The target is a DUF2500 domain-containing protein from Paenibacillus.

Target sequence: MFLVFWLGALLYNLVRGLRRWSFNNASPLEEVFCTAVTRRARVTGGAFNRPSHTDYFITFEMGDGQRLELRVPDEEYGGIVEGDRGVLTHKGTRFKGFRRHSAG

Starting binder sequence: SEDEEEDEEYIKEVDELEEEFEKSESYDAVEMVEDNQEQMREIMKQFDENPEEREKAREAIREYRKVVLAVLKFMLKVNKAEN

Folding the sequences together gives this model.
Amino acid sequence: MFLVFWLGALLYNLVRGLRRWSFNNASPLEEVFCTAVTRRARVTGGAFNRPSHTDYFITFEMGDGQRLELRVPDEEYGGIVEGDRGVLTHKGTRFKGFRRHSAG
Amino acid sequence: SEDEEEDEEYIKEVDELEEEFEKSESYDAVEMVEDNQEQMREIMKQFDENPEEREKAREAIREYRKVVLAVLKFMLKVNKAEN
């Protein structure tokens, strides 16, 4: 096992994450009509001596067919059901809110 | 053990920074942190069986953690300055 290779991959992914965060900071705040089409959970951790936690993601489909998967807070995830229509507020790939429209 | 206590202290410090990002709704930053933490755990597992390699990996990870904390604190400072 080459430690330098693993450390290089680790640093690369840190820089990639930093770049995504910077891009999102520079992105406009957008409000778009969409449908919540897919929900998924990702469990991370859970090794011995380490608590696991669950990350929640929702894929939103816009009117033009584009899809955007965003990580959402636990509180929001529980309140969004597949098929819900509403207004997504986001900044690049950063979730800011989803307002469900009951009429639609 | 001493290594487990060191890991717990680092994780606690990162968790506090993550909490700040969650408060500012910077979920991209939270995702970056959690992905990085998982990758570090995987590296330590890859070198766990060889005491000499494990020690080298642990030393490298210890230095890398300093970089991660500096990056997170910088990101948080930038976020607060934009408000």

The structures and effects described here are a model's predictions, plausible but never checked by experiment.

The first trial was Ala57→Thr, in the binder's third helix, where the alanine rested against Leu3 of the target. Predicted binding was unchanged relative to the starting design, which remained the reference. Threonine kept the Leu3 contact, suggesting room for a slightly larger side chain. Elsewhere, binder Met40 and Asn79 lost their target contacts at no evident cost.

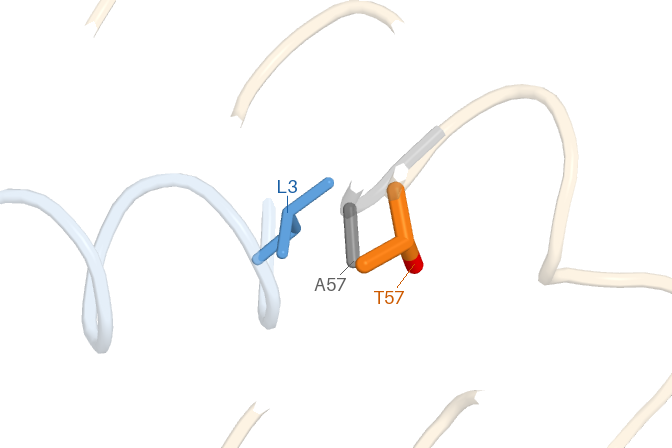
Ala57→Thr beside target Leu3, with the old side chain in gray, the new one in orange and target residues in blue. In every panel, a dashed line is a polar contact in that particular model; the description keeps to bonds found in a majority of the models.

Glu25→Asp shortened a binder loop residue that formed a salt bridge with target Lys96. Per the model, this probably left recognition intact, and the reference stayed. Aspartate only grazed target Arg94 and Lys96, so the bridge appeared to be worth little, as is common for exposed ion pairs.

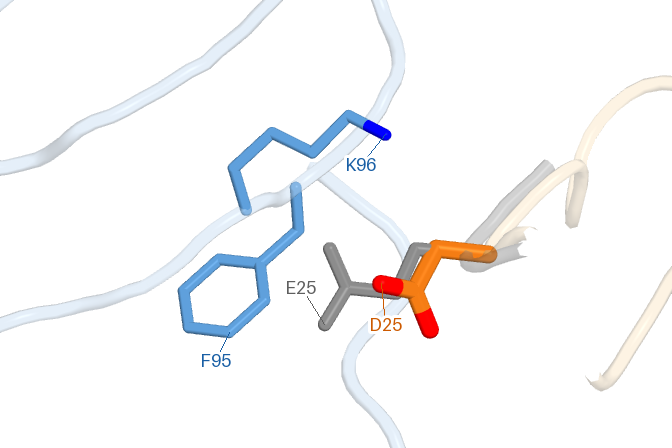
Glu25→Asp with target Phe95 and Lys96.

Tyr27→Phe removed the hydroxyl from a ring in the binder's second helix that lay against target Pro73. Here computed binding held steady, and the mutation was not kept. Phenylalanine sat on the same proline, which implied that the ring made the contact and the hydroxyl was dispensable.

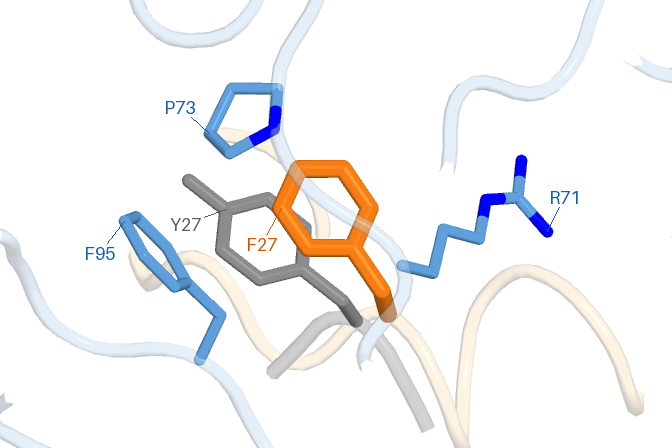
Tyr27→Phe with target Arg71, Pro73 and Phe95.

Asp28→Lys + Val30→Ala + Phe47→Ile changed three positions along the second helix. Asp28 had touched target Trp21, hydrogen-bonded to Asn24 and paired with Arg94. Val30 only brushed target Arg71, while Phe47 covered target Phe2, Leu3 and Trp6. The model placed this variant far below the reference and could not dock it reliably. A positive charge facing target Arg94 was a plausible cause, as was the loss of the aromatic ring, but the trial could not separate them.

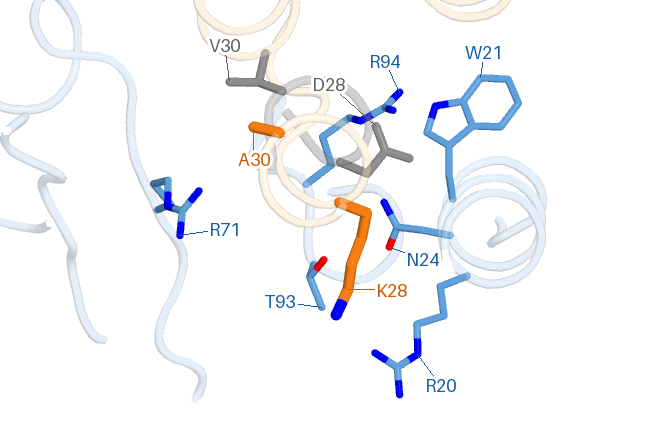
Asp28→Lys and Val30→Ala with target Arg20, Trp21, Asn24, Arg71, Thr93 and Arg94.

Asn36→Gln lengthened a second-helix side chain that scarcely reached target Leu10 and Leu14. Predicted affinity stood above that of the reference, and this design took its place. Glutamine hydrogen-bonded to the backbone of Leu10 and lay against Leu14, so the extra methylene probably supplied the missing reach. Binder Asp15 and Glu18 also gained salt bridges to target Arg50, and binder Val71 met Leu14.

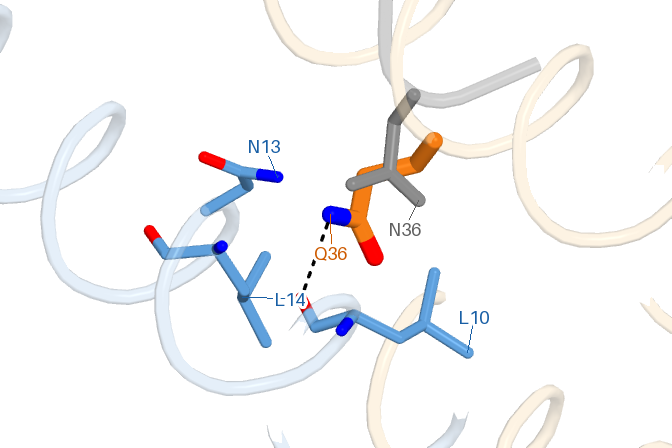
Asn36→Gln with target Leu10, Asn13 and Leu14.

In the next trial, Gln39→Met + Val71→Leu + Met75→Arg were made together. Gln39 had contacted target Leu10 and hydrogen-bonded to Asn13. In the third helix, Val71 had touched target Leu14 and Leu18, and Met75 had touched Leu18 and Trp21. The modelled complex was likely far looser than with the reference, and no trustworthy binding mode emerged. Arginine may have put a charge into a hydrophobic patch, although the other two mutations could also have contributed.

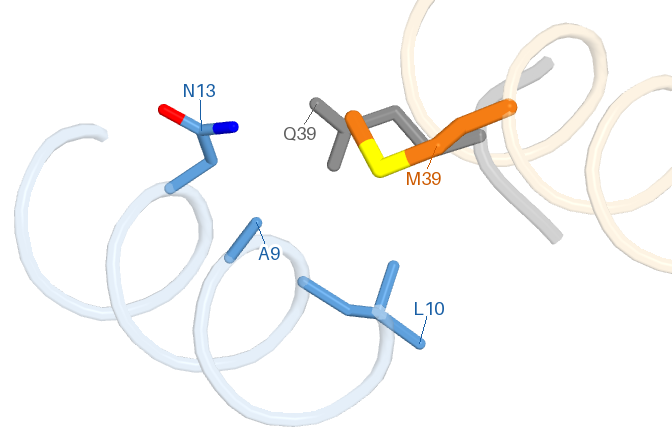
Gln39→Met, overlaid on the earlier design's pose, with target Ala9, Leu10 and Asn13.

Ile43→Leu + Phe74→Tyr + Met75→Phe altered the second and third helices. Ile43 had rested on target Trp6 and Leu10, Phe74 had skimmed Trp21, and Met75 had lain across Leu18 and Trp21. The prediction was weakened binding, so the reference was retained. Leu43 added a contact with target Leu3 and Phe75 kept both of the methionine's partners, while Tyr74 made no lasting contact. However, binder Tyr64 and Val71 came off target Leu14, and binder Glu34 lost its hydrogen bond to target His53. The altered shapes may have shifted how the helices sat.

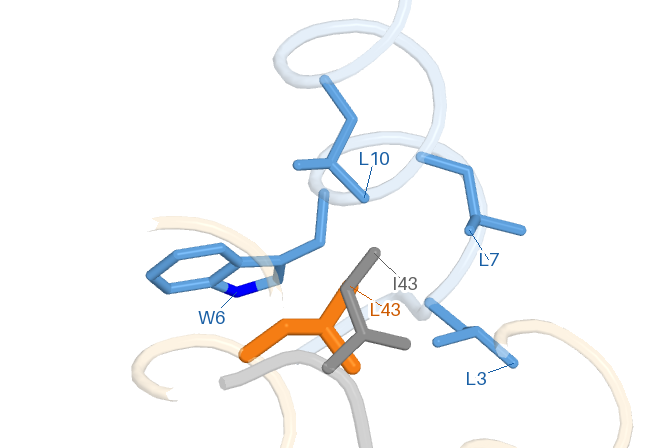
Ile43→Leu with target Leu3, Trp6, Leu7 and Leu10.

Asp28→Asn + Ile43→Leu + Ala57→Arg came next. In the reference, Asp28 nestled among target Arg20, Trp21, Asn24 and Arg94, Ile43 met Trp6 and Leu10, and Ala57 met Leu3. Per the model, the combination probably impaired recognition severely, leaving no dependable pose. Asparagine has nearly the shape of aspartate but cannot form the salt bridge to Arg94. That made it a suspect, along with the long, charged arginine beside target Leu3.

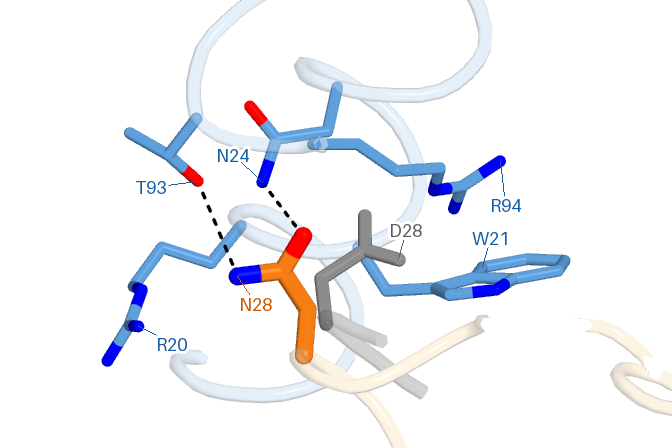
Asp28→Asn with target Arg20, Trp21, Asn24, Thr93 and Arg94.

Asp28→Lys + Gln36→Lys + Phe47→Tyr changed the residues facing, respectively, the target's Arg94 pocket, its Leu10 and Leu14, and its N-terminal cluster of Met1, Phe2, Leu3 and Trp6. Here predicted binding fell sharply, and the binder's placement was uncertain. Charge reversal at position 28 again seemed a likely contributor, but the second lysine and the new hydroxyl also brought charge or polarity to greasy surfaces.

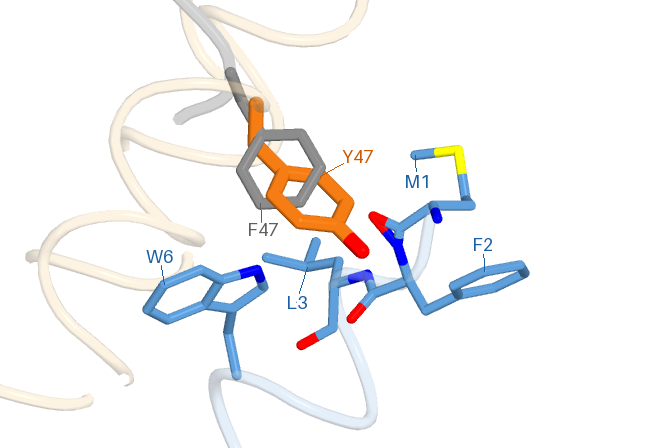
Phe47→Tyr, overlaid on the earlier design's pose, with target Met1, Phe2, Leu3 and Trp6.

Gln36→Phe + Arg41→Glu + Val71→Tyr introduced two rings and reversed a charge. Gln36 had bonded to the backbone of target Leu10, Arg41 had bonded to the backbone of target Gly46 and touched Ala47 and Phe48, and Val71 had met target Leu14 and Leu18. The computation put the variant far below the reference. Phe36 lay on target Asn13 and Leu14 without the hydrogen bond, Glu41 kept only Ala47, and Tyr71 bonded to the backbone of Leu14 and Leu18. Two bulky rings around Leu14 may have crowded the interface, from which binder Met32 lost its contact with that leucine.

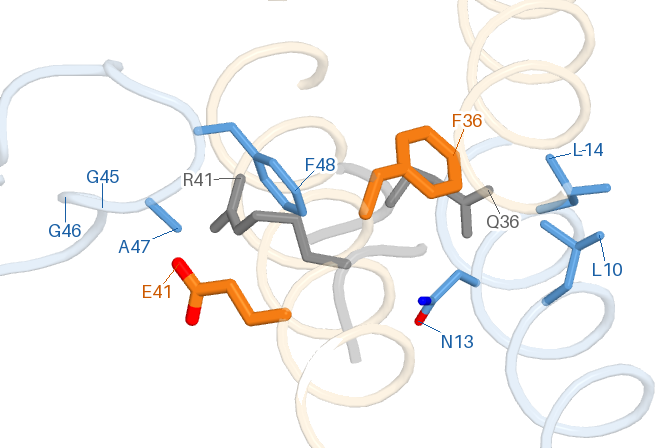
Gln36→Phe and Arg41→Glu with target Leu10, Asn13, Leu14, Gly45, Gly46, Ala47 and Phe48.

Ser26→Val + Met32→Leu + Gln39→Thr involved the binder's loop and second helix. Ser26 had grazed target Arg94, Met32 had lain on Leu14 and Gly17, and Gln39 had engaged Leu10 and Asn13. Predicted affinity stood far above that of the reference, and all three mutations were carried forward. Leu32 spanned target Leu14, Gly17 and Leu18, Thr39 kept only Leu10, and Val26 lightly brushed Trp21 and Arg94. Binder Glu31 switched its salt bridge from target Arg20 to Arg71, and the bridges to target Arg50 disappeared. A branched leucine fitting over the hollow at Gly17 was an attractive explanation, but no mutation was tested alone.

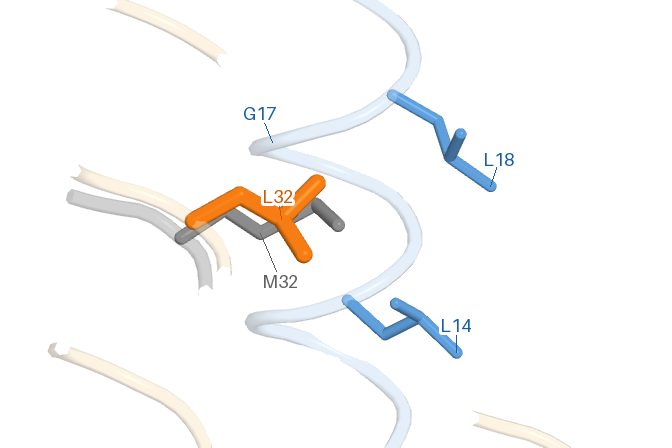
Met32→Leu with target Leu14, Gly17 and Leu18.

Ile43→Thr put a smaller, more polar residue where isoleucine touched target Trp6 and Leu10. The modelled complex was likely no different in strength, so the reference stayed. Threonine held Trp6 but let go of Leu10, while binder Thr39 gained a hydrogen bond to target Asn13 and binder Glu18 paired with Arg50. These changes may have offset one another.

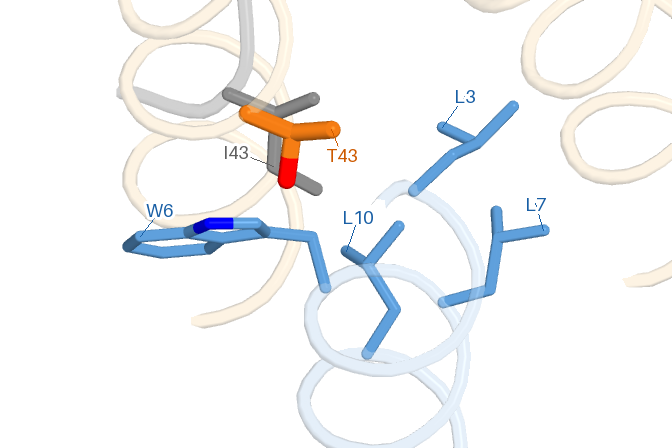
Ile43→Thr with target Leu3, Trp6, Leu7 and Leu10.

Asp28→Gln was a single mutation of the residue that hydrogen-bonded to target Asn24 and formed a salt bridge with Arg94. The prediction was greatly weakened binding relative to the reference. Glutamine still filled the site and hydrogen-bonded to target Thr93 and Arg94, but both original polar interactions were gone. Binder Tyr27 also left target Pro73 and Phe95, and binder Glu31 lost its bridge to Arg71. The site evidently favored a short, negatively charged side chain, consistent with the earlier lysine and asparagine variants.

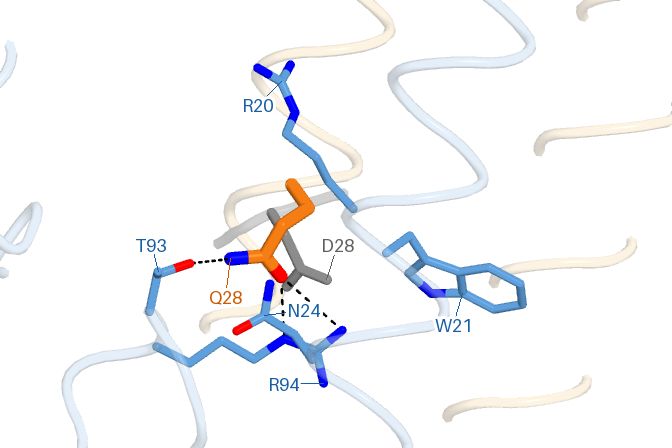
Asp28→Gln with target Arg20, Trp21, Asn24, Thr93 and Arg94.

Ile61→Val trimmed a third-helix residue at the fringe of target Leu10. Per the model, recognition was probably unaffected, and the mutation was set aside. Valine made no persistent contact, but there had apparently been little to lose.

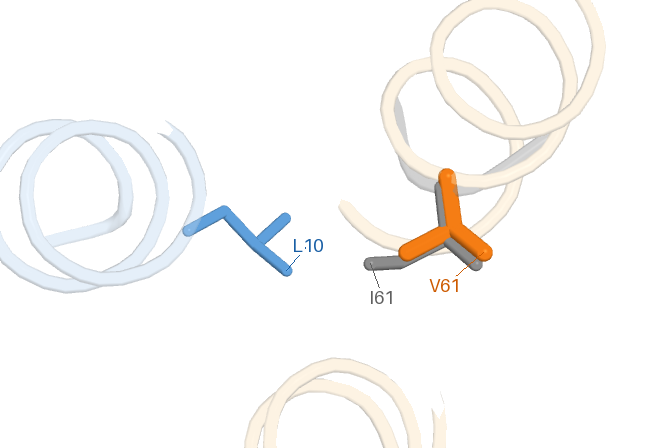
Ile61→Val with target Leu10.

Val33→Ile + Glu42→Met + Val68→Leu changed two valines that had no stable target contact and a glutamate that skimmed target Trp6. Here computed binding held steady, leaving the reference in place. Ile33 and Met42 stayed clear of the target, and Leu68 only grazed Leu14. The added hydrophobic bulk probably buried little new surface.

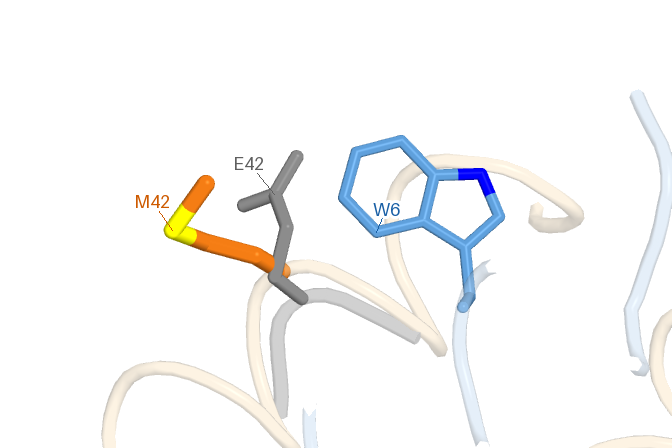
Glu42→Met with target Trp6.

Glu42→Met was then tried alone, at the same second-helix position on the edge of target Trp6. The model placed it level with the reference, and it was not adopted. This time methionine did settle on the tryptophan, but the contact seemed too peripheral to matter.

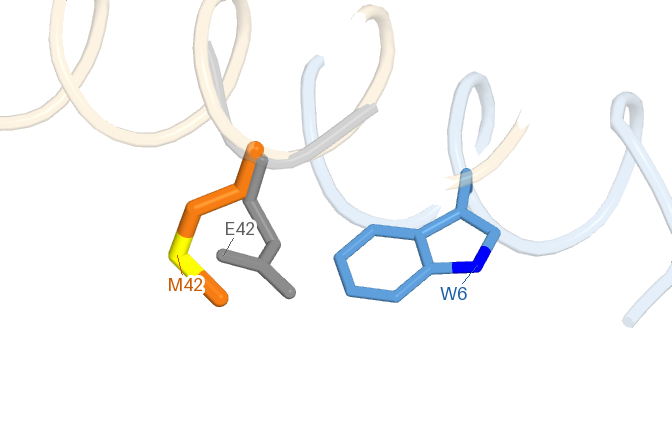
Glu42→Met as a single mutation, with target Trp6.

Asp7→Gly + Glu42→Met + Glu82→Gln removed three negative charges. Asp7, in the first helix, had no regular target partner, Glu42 bordered target Trp6, and Glu82, near the binder's C-terminus, brushed target Asn25. Predicted affinity stood level with that of the reference, which was kept. Gly7 and Met42 made no lasting contact, and Gln82 remained marginal. Unlike Asp28, these acids appeared dispensable.

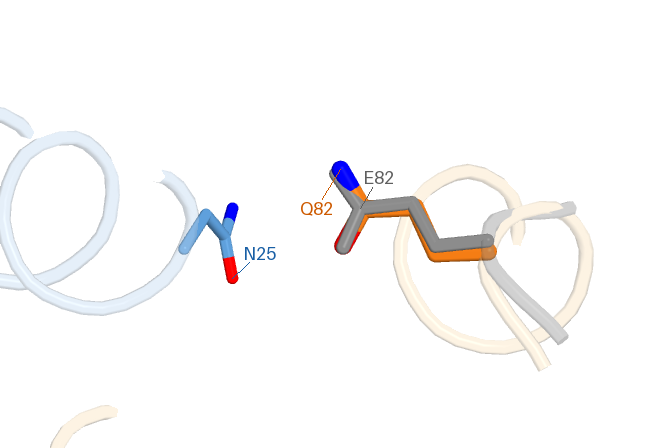
Glu82→Gln with target Asn25.

Lys56→Ala truncated a third-helix residue that only just reached target Leu3. The modelled complex was likely as tight as before, and the reference stayed. Alanine kept the same faint contact, suggesting that the lysine's long chain and charge had contributed little.

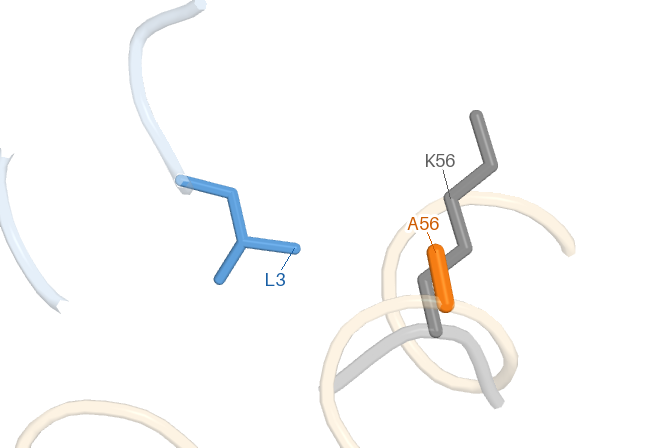
Lys56→Ala with target Leu3.

Val26→Trp + Ala57→Val + Glu82→Val enlarged the loop residue skirting target Trp21 and Arg94, enlarged the one on Leu3, and replaced the acid near Asn25. The prediction was weakened binding, and the variant was dropped. Trp26 pressed against Trp21 and Arg94, Val57 kept Leu3, and Val82 had no lasting contact. Binder Asn79 lost its hydrogen bonds to target Trp21 and Asn25, perhaps displaced by the new indole. That reading was tentative, since Asn79 had lost contacts harmlessly in the first trial.

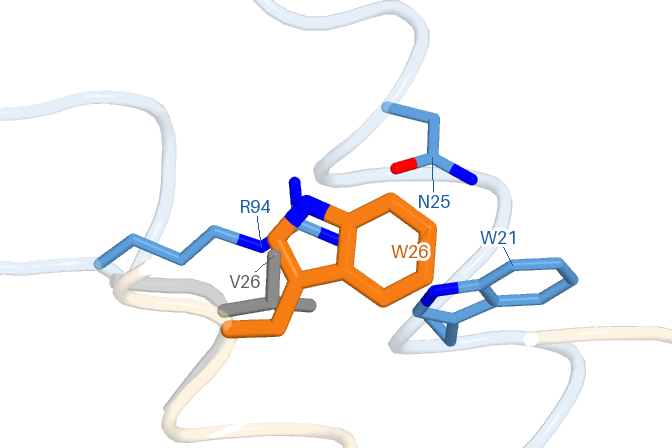
Val26→Trp with target Trp21, Asn25 and Arg94.

The best design overall carried Ser26→Val + Met32→Leu + Asn36→Gln + Gln39→Thr. It was predicted to bind far better than the starting design, with a confidently modelled interface.

Final binder sequence: SEDEEEDEEYIKEVDELEEEFEKSEVYDAVELVEDQQETMREIMKQFDENPEEREKAREAIREYRKVVLAVLKFMLKVNKAEN

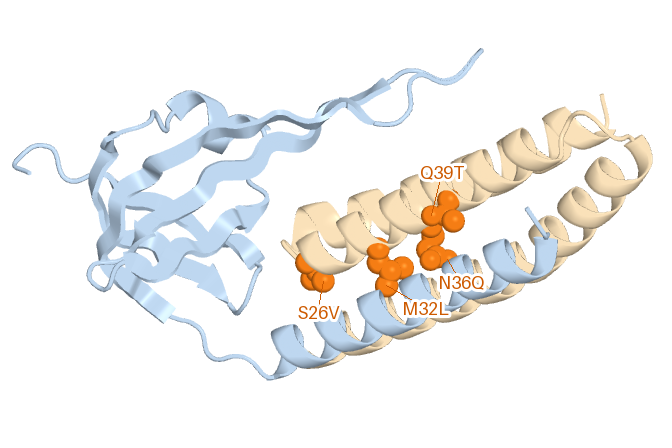
The whole final complex, with the target in pale blue, the binder in pale orange and side chains that differ from the start as orange spheres.

Taken together, the predictions favored a binder that covered the target's hydrophobic helical face, from Leu3 to Trp21, with closely fitting side chains. In the best design, binder Phe47, Ile43 and Ala57 covered the Leu3 and Trp6 end. Leu32, Thr39, Met40 and Tyr64 lined the middle, and Val71, Met75 and Val78 met target Leu18 and Trp21. Two polar positions had the clearest individual support: a short acid at binder position 28, facing target Asn24 and Arg94, and a glutamine at 36, long enough to reach the backbone of target Leu10. Leu32 was favored in company with Val26 and Thr39.

The main thing to avoid, by these predictions, was replacing Asp28. Combinations that put positive charges against the hydrophobic face, or bulky rings at binder positions 26, 36, 71 or 75, also fared worse, though the blame could not be assigned singly. Modest changes at binder positions 25, 27, 42, 43, 56, 57 and 61 could be tolerated but brought no predicted gain, and salt bridges to target Arg50 came and went without tracking the outcome.